The starting design is a 66-residue minibinder built from two helices, and the model cannot place it on its target with any certainty. That target is a phage gp6-like head-tail connector protein from Burkholderiaceae. All the structures and binding effects here are computed estimates that experiments would still have to confirm.

Target: MAANVVVPPDAEAISLADACEHLRADMGPEDSLIQRAIRSARRRAEHELGRPLLPQTCEKRFEKFDRRMYLWCDVTGVESVKYVDDGGVEQLLEPMSYFVAGSSFLKLVAQAPAAREVVVRFKCGAFTADSVPESVVEWMLLQVGAIYDNRSAVDSVQTYEIPGRFVDGLLDGVRIYSI

Starting design: MSEKYRKQAIELLEKLLRALAEAERKFKSGEITREEYRKESKKLISMITMLIKDLIEEEEEEEEEQ

Each step mutates the binder and is compared with the reference, meaning the best design up to that point.

Introduced into the starting design, A19E produces a predicted loss in binding. It swaps a small, helix-friendly side chain in helix 1 for a longer, charged one. Neither version docks reliably, so there are no contacts to explain the loss, and A19 stays.

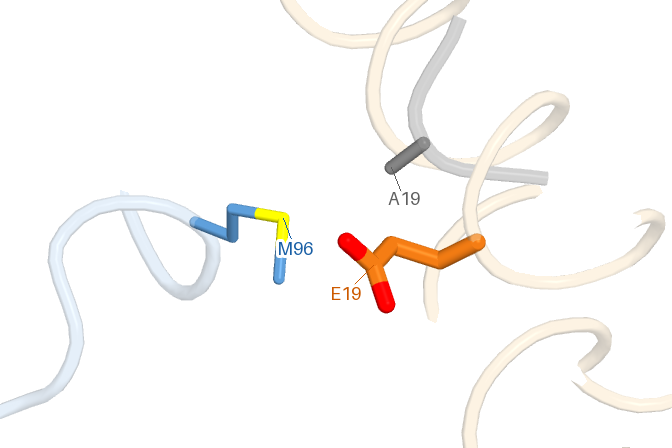
A19E near the target's M96, with the old side chain in gray, the new one in orange and target residues in blue. Each close-up shows one of several predicted models, with close polar atoms joined by dashes; the text follows the consensus of the predictions, so the two can differ.

As a result of K4Y/M50Q/E57A, predicted affinity drops. The set removes a charge from each helix and makes position 50 in helix 2 more polar. The binder still has no settled position, and the three effects cannot be separated. None is kept.

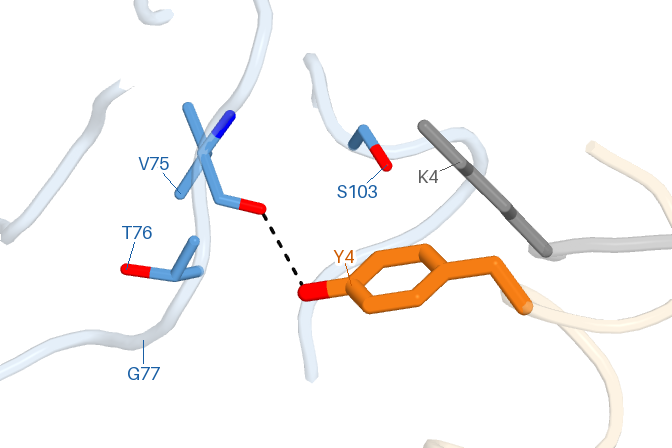
K4Y with the target's V75, T76, G77 and S103.

Owing to M47Y, the modeled complex strengthens, and the binder now takes up a definite pose. The new tyrosine in helix 2 lies against the target's E94, M96, S97, V109 and A110 and hydrogen bonds to E94. A broad ring with a polar tip probably suits this mixed patch, since it can cover nonpolar surface and reach a carboxylate, whereas methionine's side chain has no hydrogen to donate. This becomes the reference.

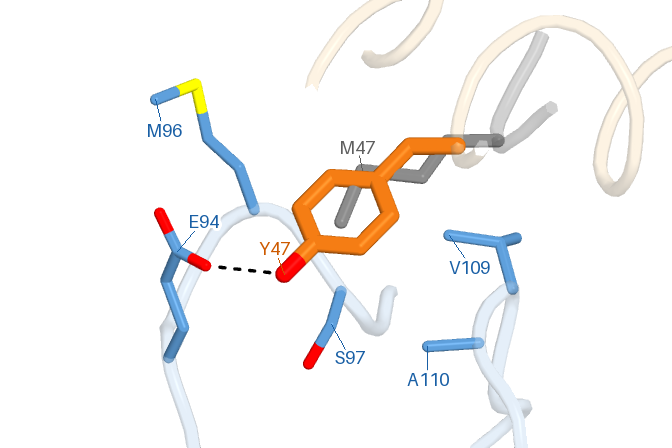
M47Y among the target's E94, M96, S97, V109 and A110.

Next comes K4E, which appears to leave predicted binding about where it was. Near the start of helix 1, K4 hydrogen bonds to the target's S103, while the glutamate only grazes that residue. Elsewhere, the binder's E58 picks up a salt bridge with the target's R68. The two changes may offset each other, or neither may matter much. The reference keeps K4.

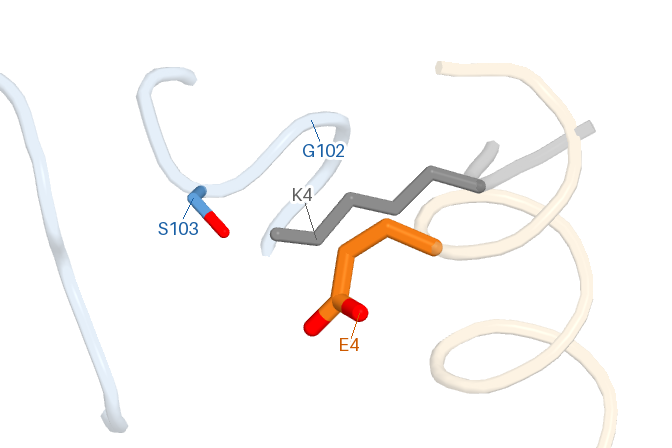
K4E beside the target's G102 and S103.

Placed in the reference, L51V produces a loss in predicted binding. L51 in helix 2 rests against two hydrophobic target residues, F99 in a strand and V109 in a loop, and with valine the pose becomes uncertain. Valine is shorter and branches close to the backbone, so it probably fails to match the shape of that spot. The leucine stays.

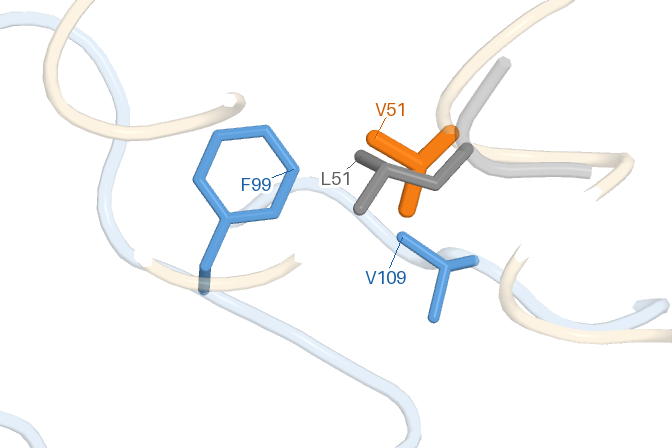
L51V with the target's F99 and V109.

With Y5R/K15L/L51M, predicted affinity falls sharply and the binder no longer docks convincingly. In the reference, Y5 in helix 1 covers the target's F99, A101 and K107 and hydrogen bonds to K107, while K15 just brushes the target's M96. Arginine at position 5 would replace a ring with a positive charge beside a target lysine, which looks unfavorable. But K15 and L51 change too, so no single mutation can take the blame, and all are dropped.

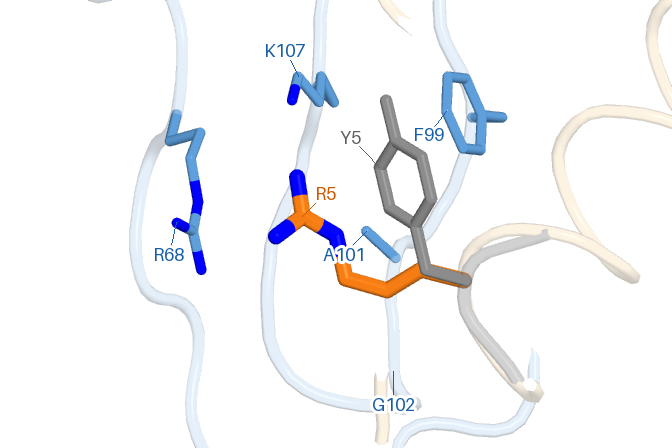
Y5R, laid onto the earlier design's pose, with the target's R68, F99, A101, G102 and K107.

Owing to Y5M/Q8W/L51V, the modeled complex weakens greatly and loses its defined arrangement. Q8 in helix 1 normally touches the target's F99 and A101 and hydrogen bonds to the backbone of V100 and G102. All three mutated positions therefore contact F99 in the reference. L51V is already unfavorable alone, and losing the ring at 5 or adding bulk at 8 may compound it. The reference stands.

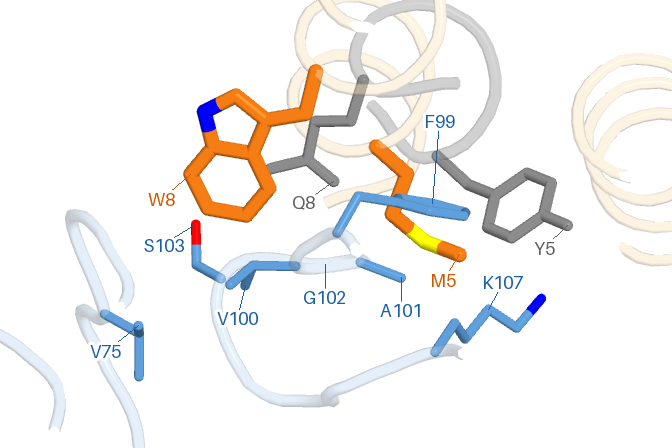
Q8W and Y5M with the target's V75, F99, V100, A101, G102, S103 and K107.

The following step models K4T/Q8M/L16A, and it appears to impair binding severely, leaving no dependable pose. It replaces the binder residues that hydrogen bond to the target's V100, G102 and S103, and trims L16, which sits against the target's M96 from further along helix 1. Polar and hydrophobic contacts are disturbed together, so their shares of the loss are unknown. The set is discarded.

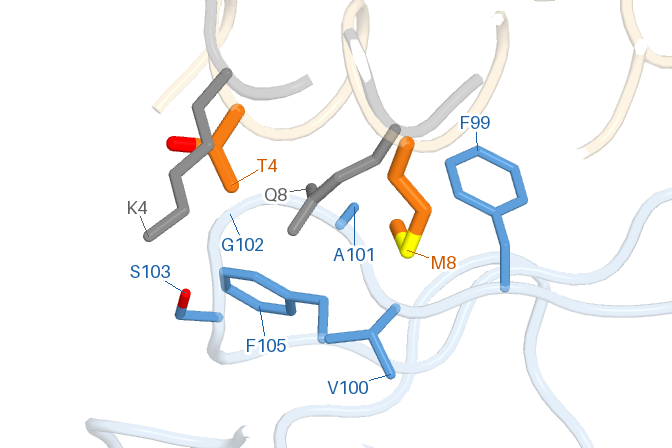
Q8M and K4T, laid onto the earlier design's pose, with the target's F99, V100, A101, G102, S103 and F105.

Introduced on its own, L51M lowers predicted binding. As with valine, the docking becomes uncertain where leucine had held against the target's F99 and V109. Methionine is hydrophobic and similar in size, but unbranched and more flexible. Taken together, the two substitutions suggest that this site wants leucine's particular shape, and L51 remains.

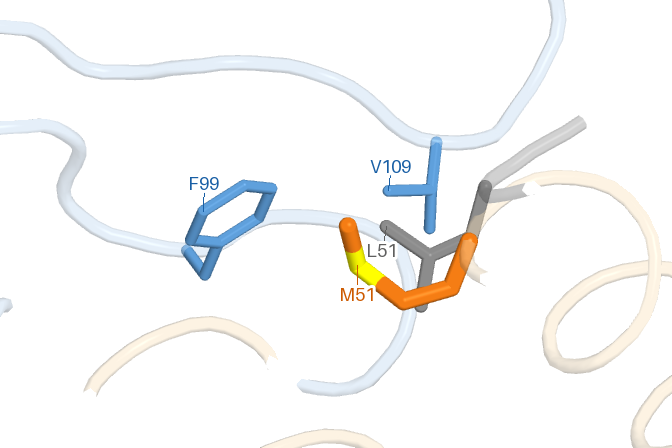
L51M with the target's F99 and V109.

As a result of Q8Y, a great deal of predicted affinity is lost, along with any reliable placement. Glutamine fits close to the target's backbone from F99 to G102, where a rigid aromatic ring probably has too little room. That would agree with the earlier sets carrying tryptophan or methionine here, although only this step isolates the position. Tyrosine is not kept.

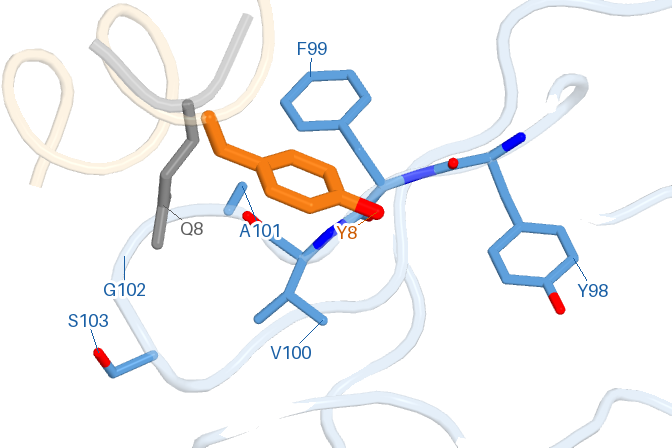
Q8Y, laid onto the earlier design's pose, with the target's Y98, F99, V100, A101, G102 and S103.

With D54R, the modeled complex weakens markedly and the binder's position is again in doubt. D54 in helix 2 lies against the target's K107 and forms a salt bridge with it. Arginine cannot make that pair and would bring a longer, positive side chain up to the lysine, so lost attraction and added repulsion are the likely causes. The aspartate stays.

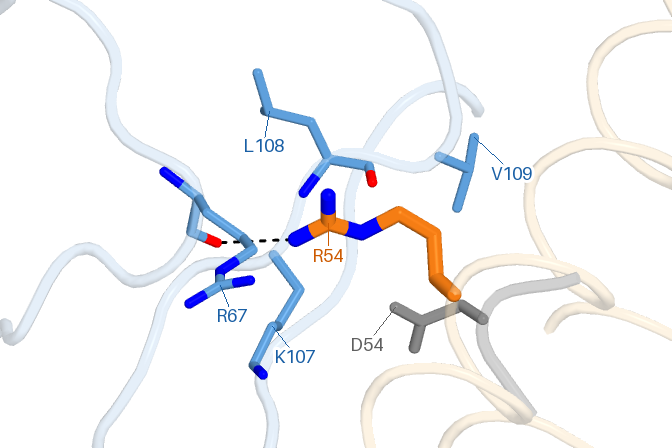
D54R with the target's R67, K107, L108 and V109.

What is modeled next is Q8P, and it appears to enhance binding greatly. Proline keeps the contact with the target's F99 but gives up glutamine's contact with A101 and its hydrogen bonds to V100 and G102. The binder also loses the bonds from K4 to the target's S103 and from Y5 to its K107, plus the contact between L44 and the target's M96. What it gains is a hydrogen bond between the backbone of K4 and that of the target's G102.

Proline is usually a risky choice in a helix, though less so toward the N-terminal end. My reading is that its compact, nonpolar ring lets the start of helix 1 settle against the target's loop, main chain to main chain. P8 goes into the reference.

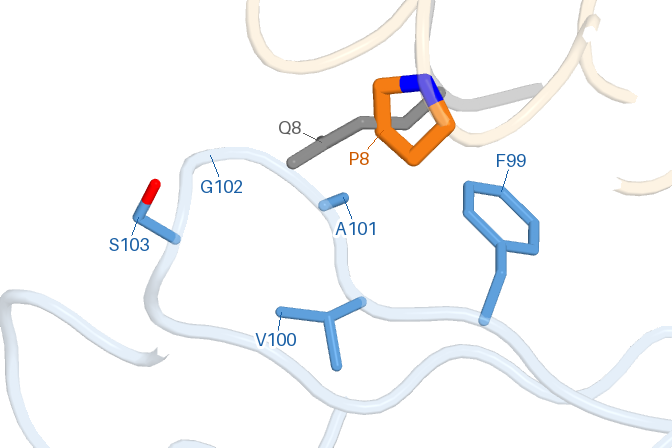
Q8P with the target's F99, V100, A101, G102 and S103.

Introduced into that reference, P8D produces a large loss in predicted binding. Aspartate still touches the target's F99 and even adds a hydrogen bond to the backbone of G102, but the binder's K4 loses both its backbone bond to G102 and its packing there. Small size alone is evidently not enough at position 8. A charge may be costly to tuck in here, and the side chain seems to take G102 away from the binder's main chain. Proline is retained.

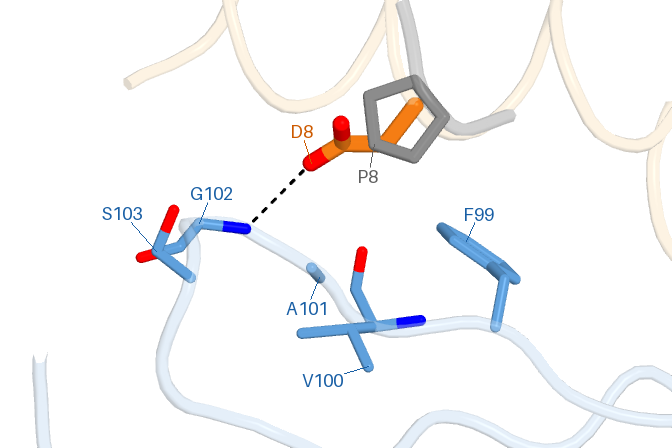
P8D with the target's F99, V100, A101, G102 and S103.

As a result of L16I, predicted affinity is neither gained nor lost. Both isomers rest on the target's M96. Elsewhere, the binder's Y5 recovers its hydrogen bond to the target's K107 and L44 meets M96 again, while D54 loses a salt bridge with the target's R67. Position 16 seems less particular about shape than 51, perhaps because methionine is a flexible partner. The reference keeps L16.

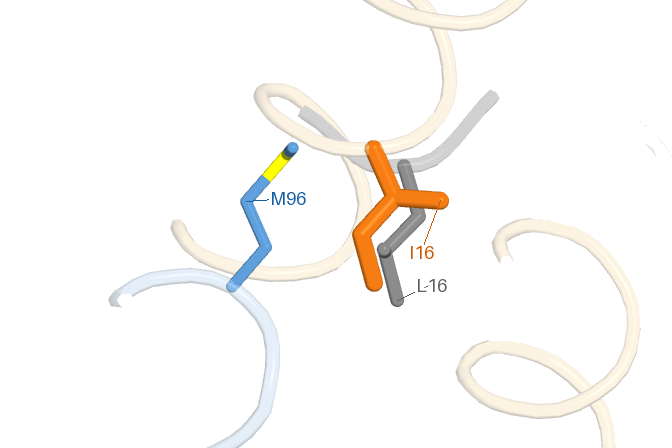
L16I beside the target's M96.

Owing to K7R/L44R/M50N, the modeled complex strengthens. In helix 2, L44 only skims the target's M96, whereas R44 forms a salt bridge with the target's E94. N50 preserves methionine's contact with the target's V109 and adds a hydrogen bond to its backbone. Position 7 in helix 1 has no lasting target contact with either residue. Meanwhile Y5 regains its bond to the target's K107, and Y47 stops packing against E94.

The two new polar pairings are plausible sources of the gain, since each gives a polar group on the target a matching partner. No step tests them separately, though, and all three mutations are carried forward.

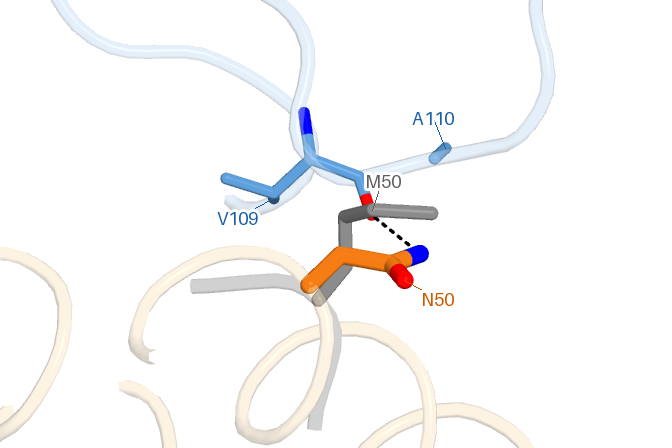
M50N with the target's V109 and A110.

The next mutation is K4D, which appears to enhance predicted binding. Aspartate, like lysine, sits against the target's G102 and bonds to it backbone to backbone, so the contacts do not explain the gain. Acidic residues often stabilize the N-terminal end of a helix, but K4E made no difference before P8 was in place. Any such benefit would have to depend on the shorter side chain or on the new context. D4 joins the reference.

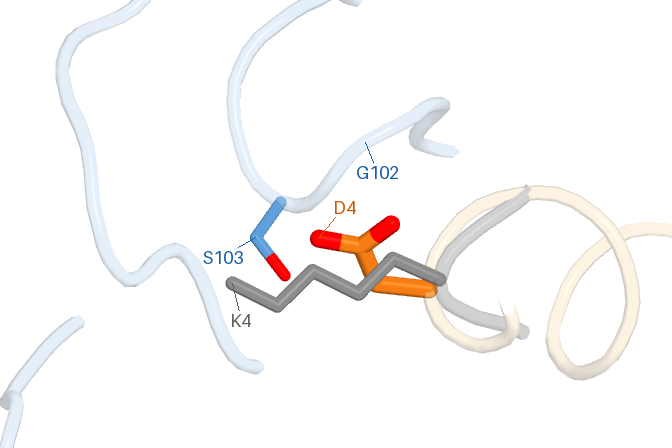
K4D beside the target's G102 and S103.

Added to the reference, E14S produces no net change in predicted binding. Neither glutamate nor serine at this helix 1 position keeps up a contact with the target, which probably explains why removing the charge matters so little. E14 stays.

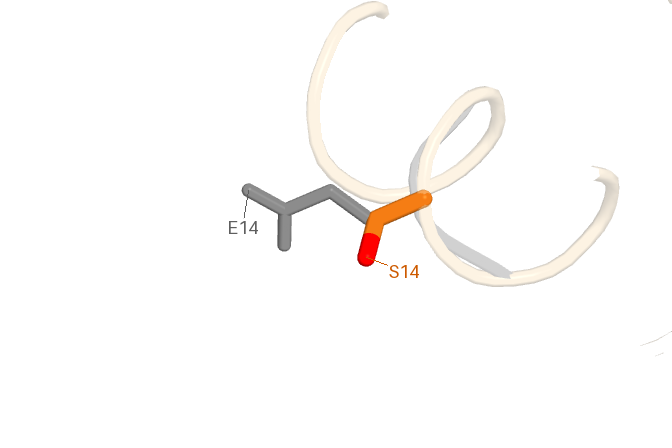
E14S, with no target residue close enough to be drawn.

With D4E/Y5H/I10L, predicted affinity stays about the same. E4 retains the packing and the backbone bond at the target's G102. H5 covers the target's F99, A101 and K107 as tyrosine does, but without the hydrogen bond to K107. Position 10, also in helix 1, makes no persistent contact either way. This suggests that a ring at 5 matters more than its hydroxyl, although opposing effects could be hidden within the set. The reference is unchanged.

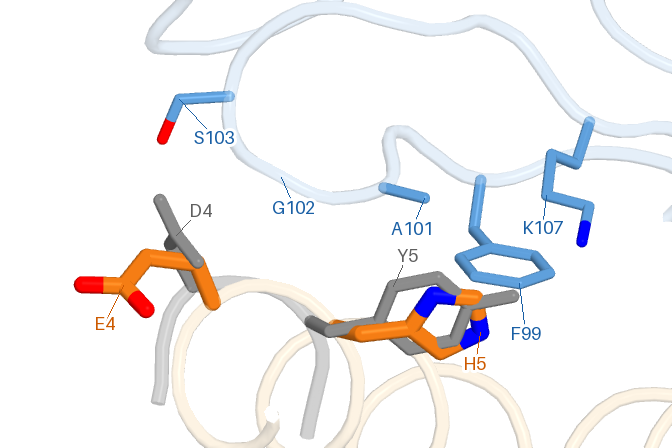
Y5H and D4E with the target's F99, A101, G102, S103 and K107.

The best design overall is the start plus K4D/K7R/Q8P/L44R/M47Y/M50N. It is predicted to bind far better than the starting design, and its interface is modeled with confidence.

Final design: MSEDYRRPAIELLEKLLRALAEAERKFKSGEITREEYRKESKKRISYITNLIKDLIEEEEEEEEEQ

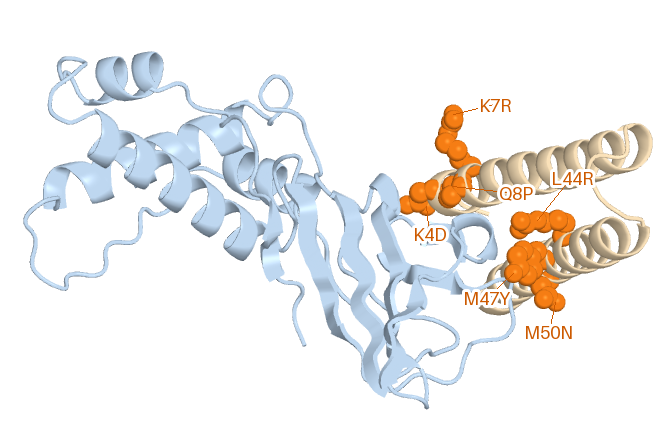
The whole final complex, with the target in pale blue, the binder in pale orange and the side chains that differ from the start as orange spheres.

For this target, the predictions favor a hydrophobic center laid over its M96, F99 and V109. The binder's L12 touches all three, A9 and L51 add to the cover on F99, and K15, L16 and A19 gather around M96. Position 51 does best with leucine, while 16 also accepts isoleucine. Position 47 wants a broad ring with a hydrogen bond donor, which tyrosine supplies. In helix 1, the preference is for a ring at 5, proline at 8 and aspartate at 4, with the main chain bonded to the target's G102.

Around that center, the favored design matches the target's polar groups: K43 and R44 pair with its E94, D54 with its K107, and N50 with the backbone of its V109. Positions 7, 10 and 14 make no steady contact and look more open to change. The predictions argue against a bulky or acidic side chain at 8, valine or methionine at 51, a positive charge at 54 and glutamate at 19. They also caution against judging a mutation by the hydrogen bonds it adds, since position 8 does best with a side chain that makes none.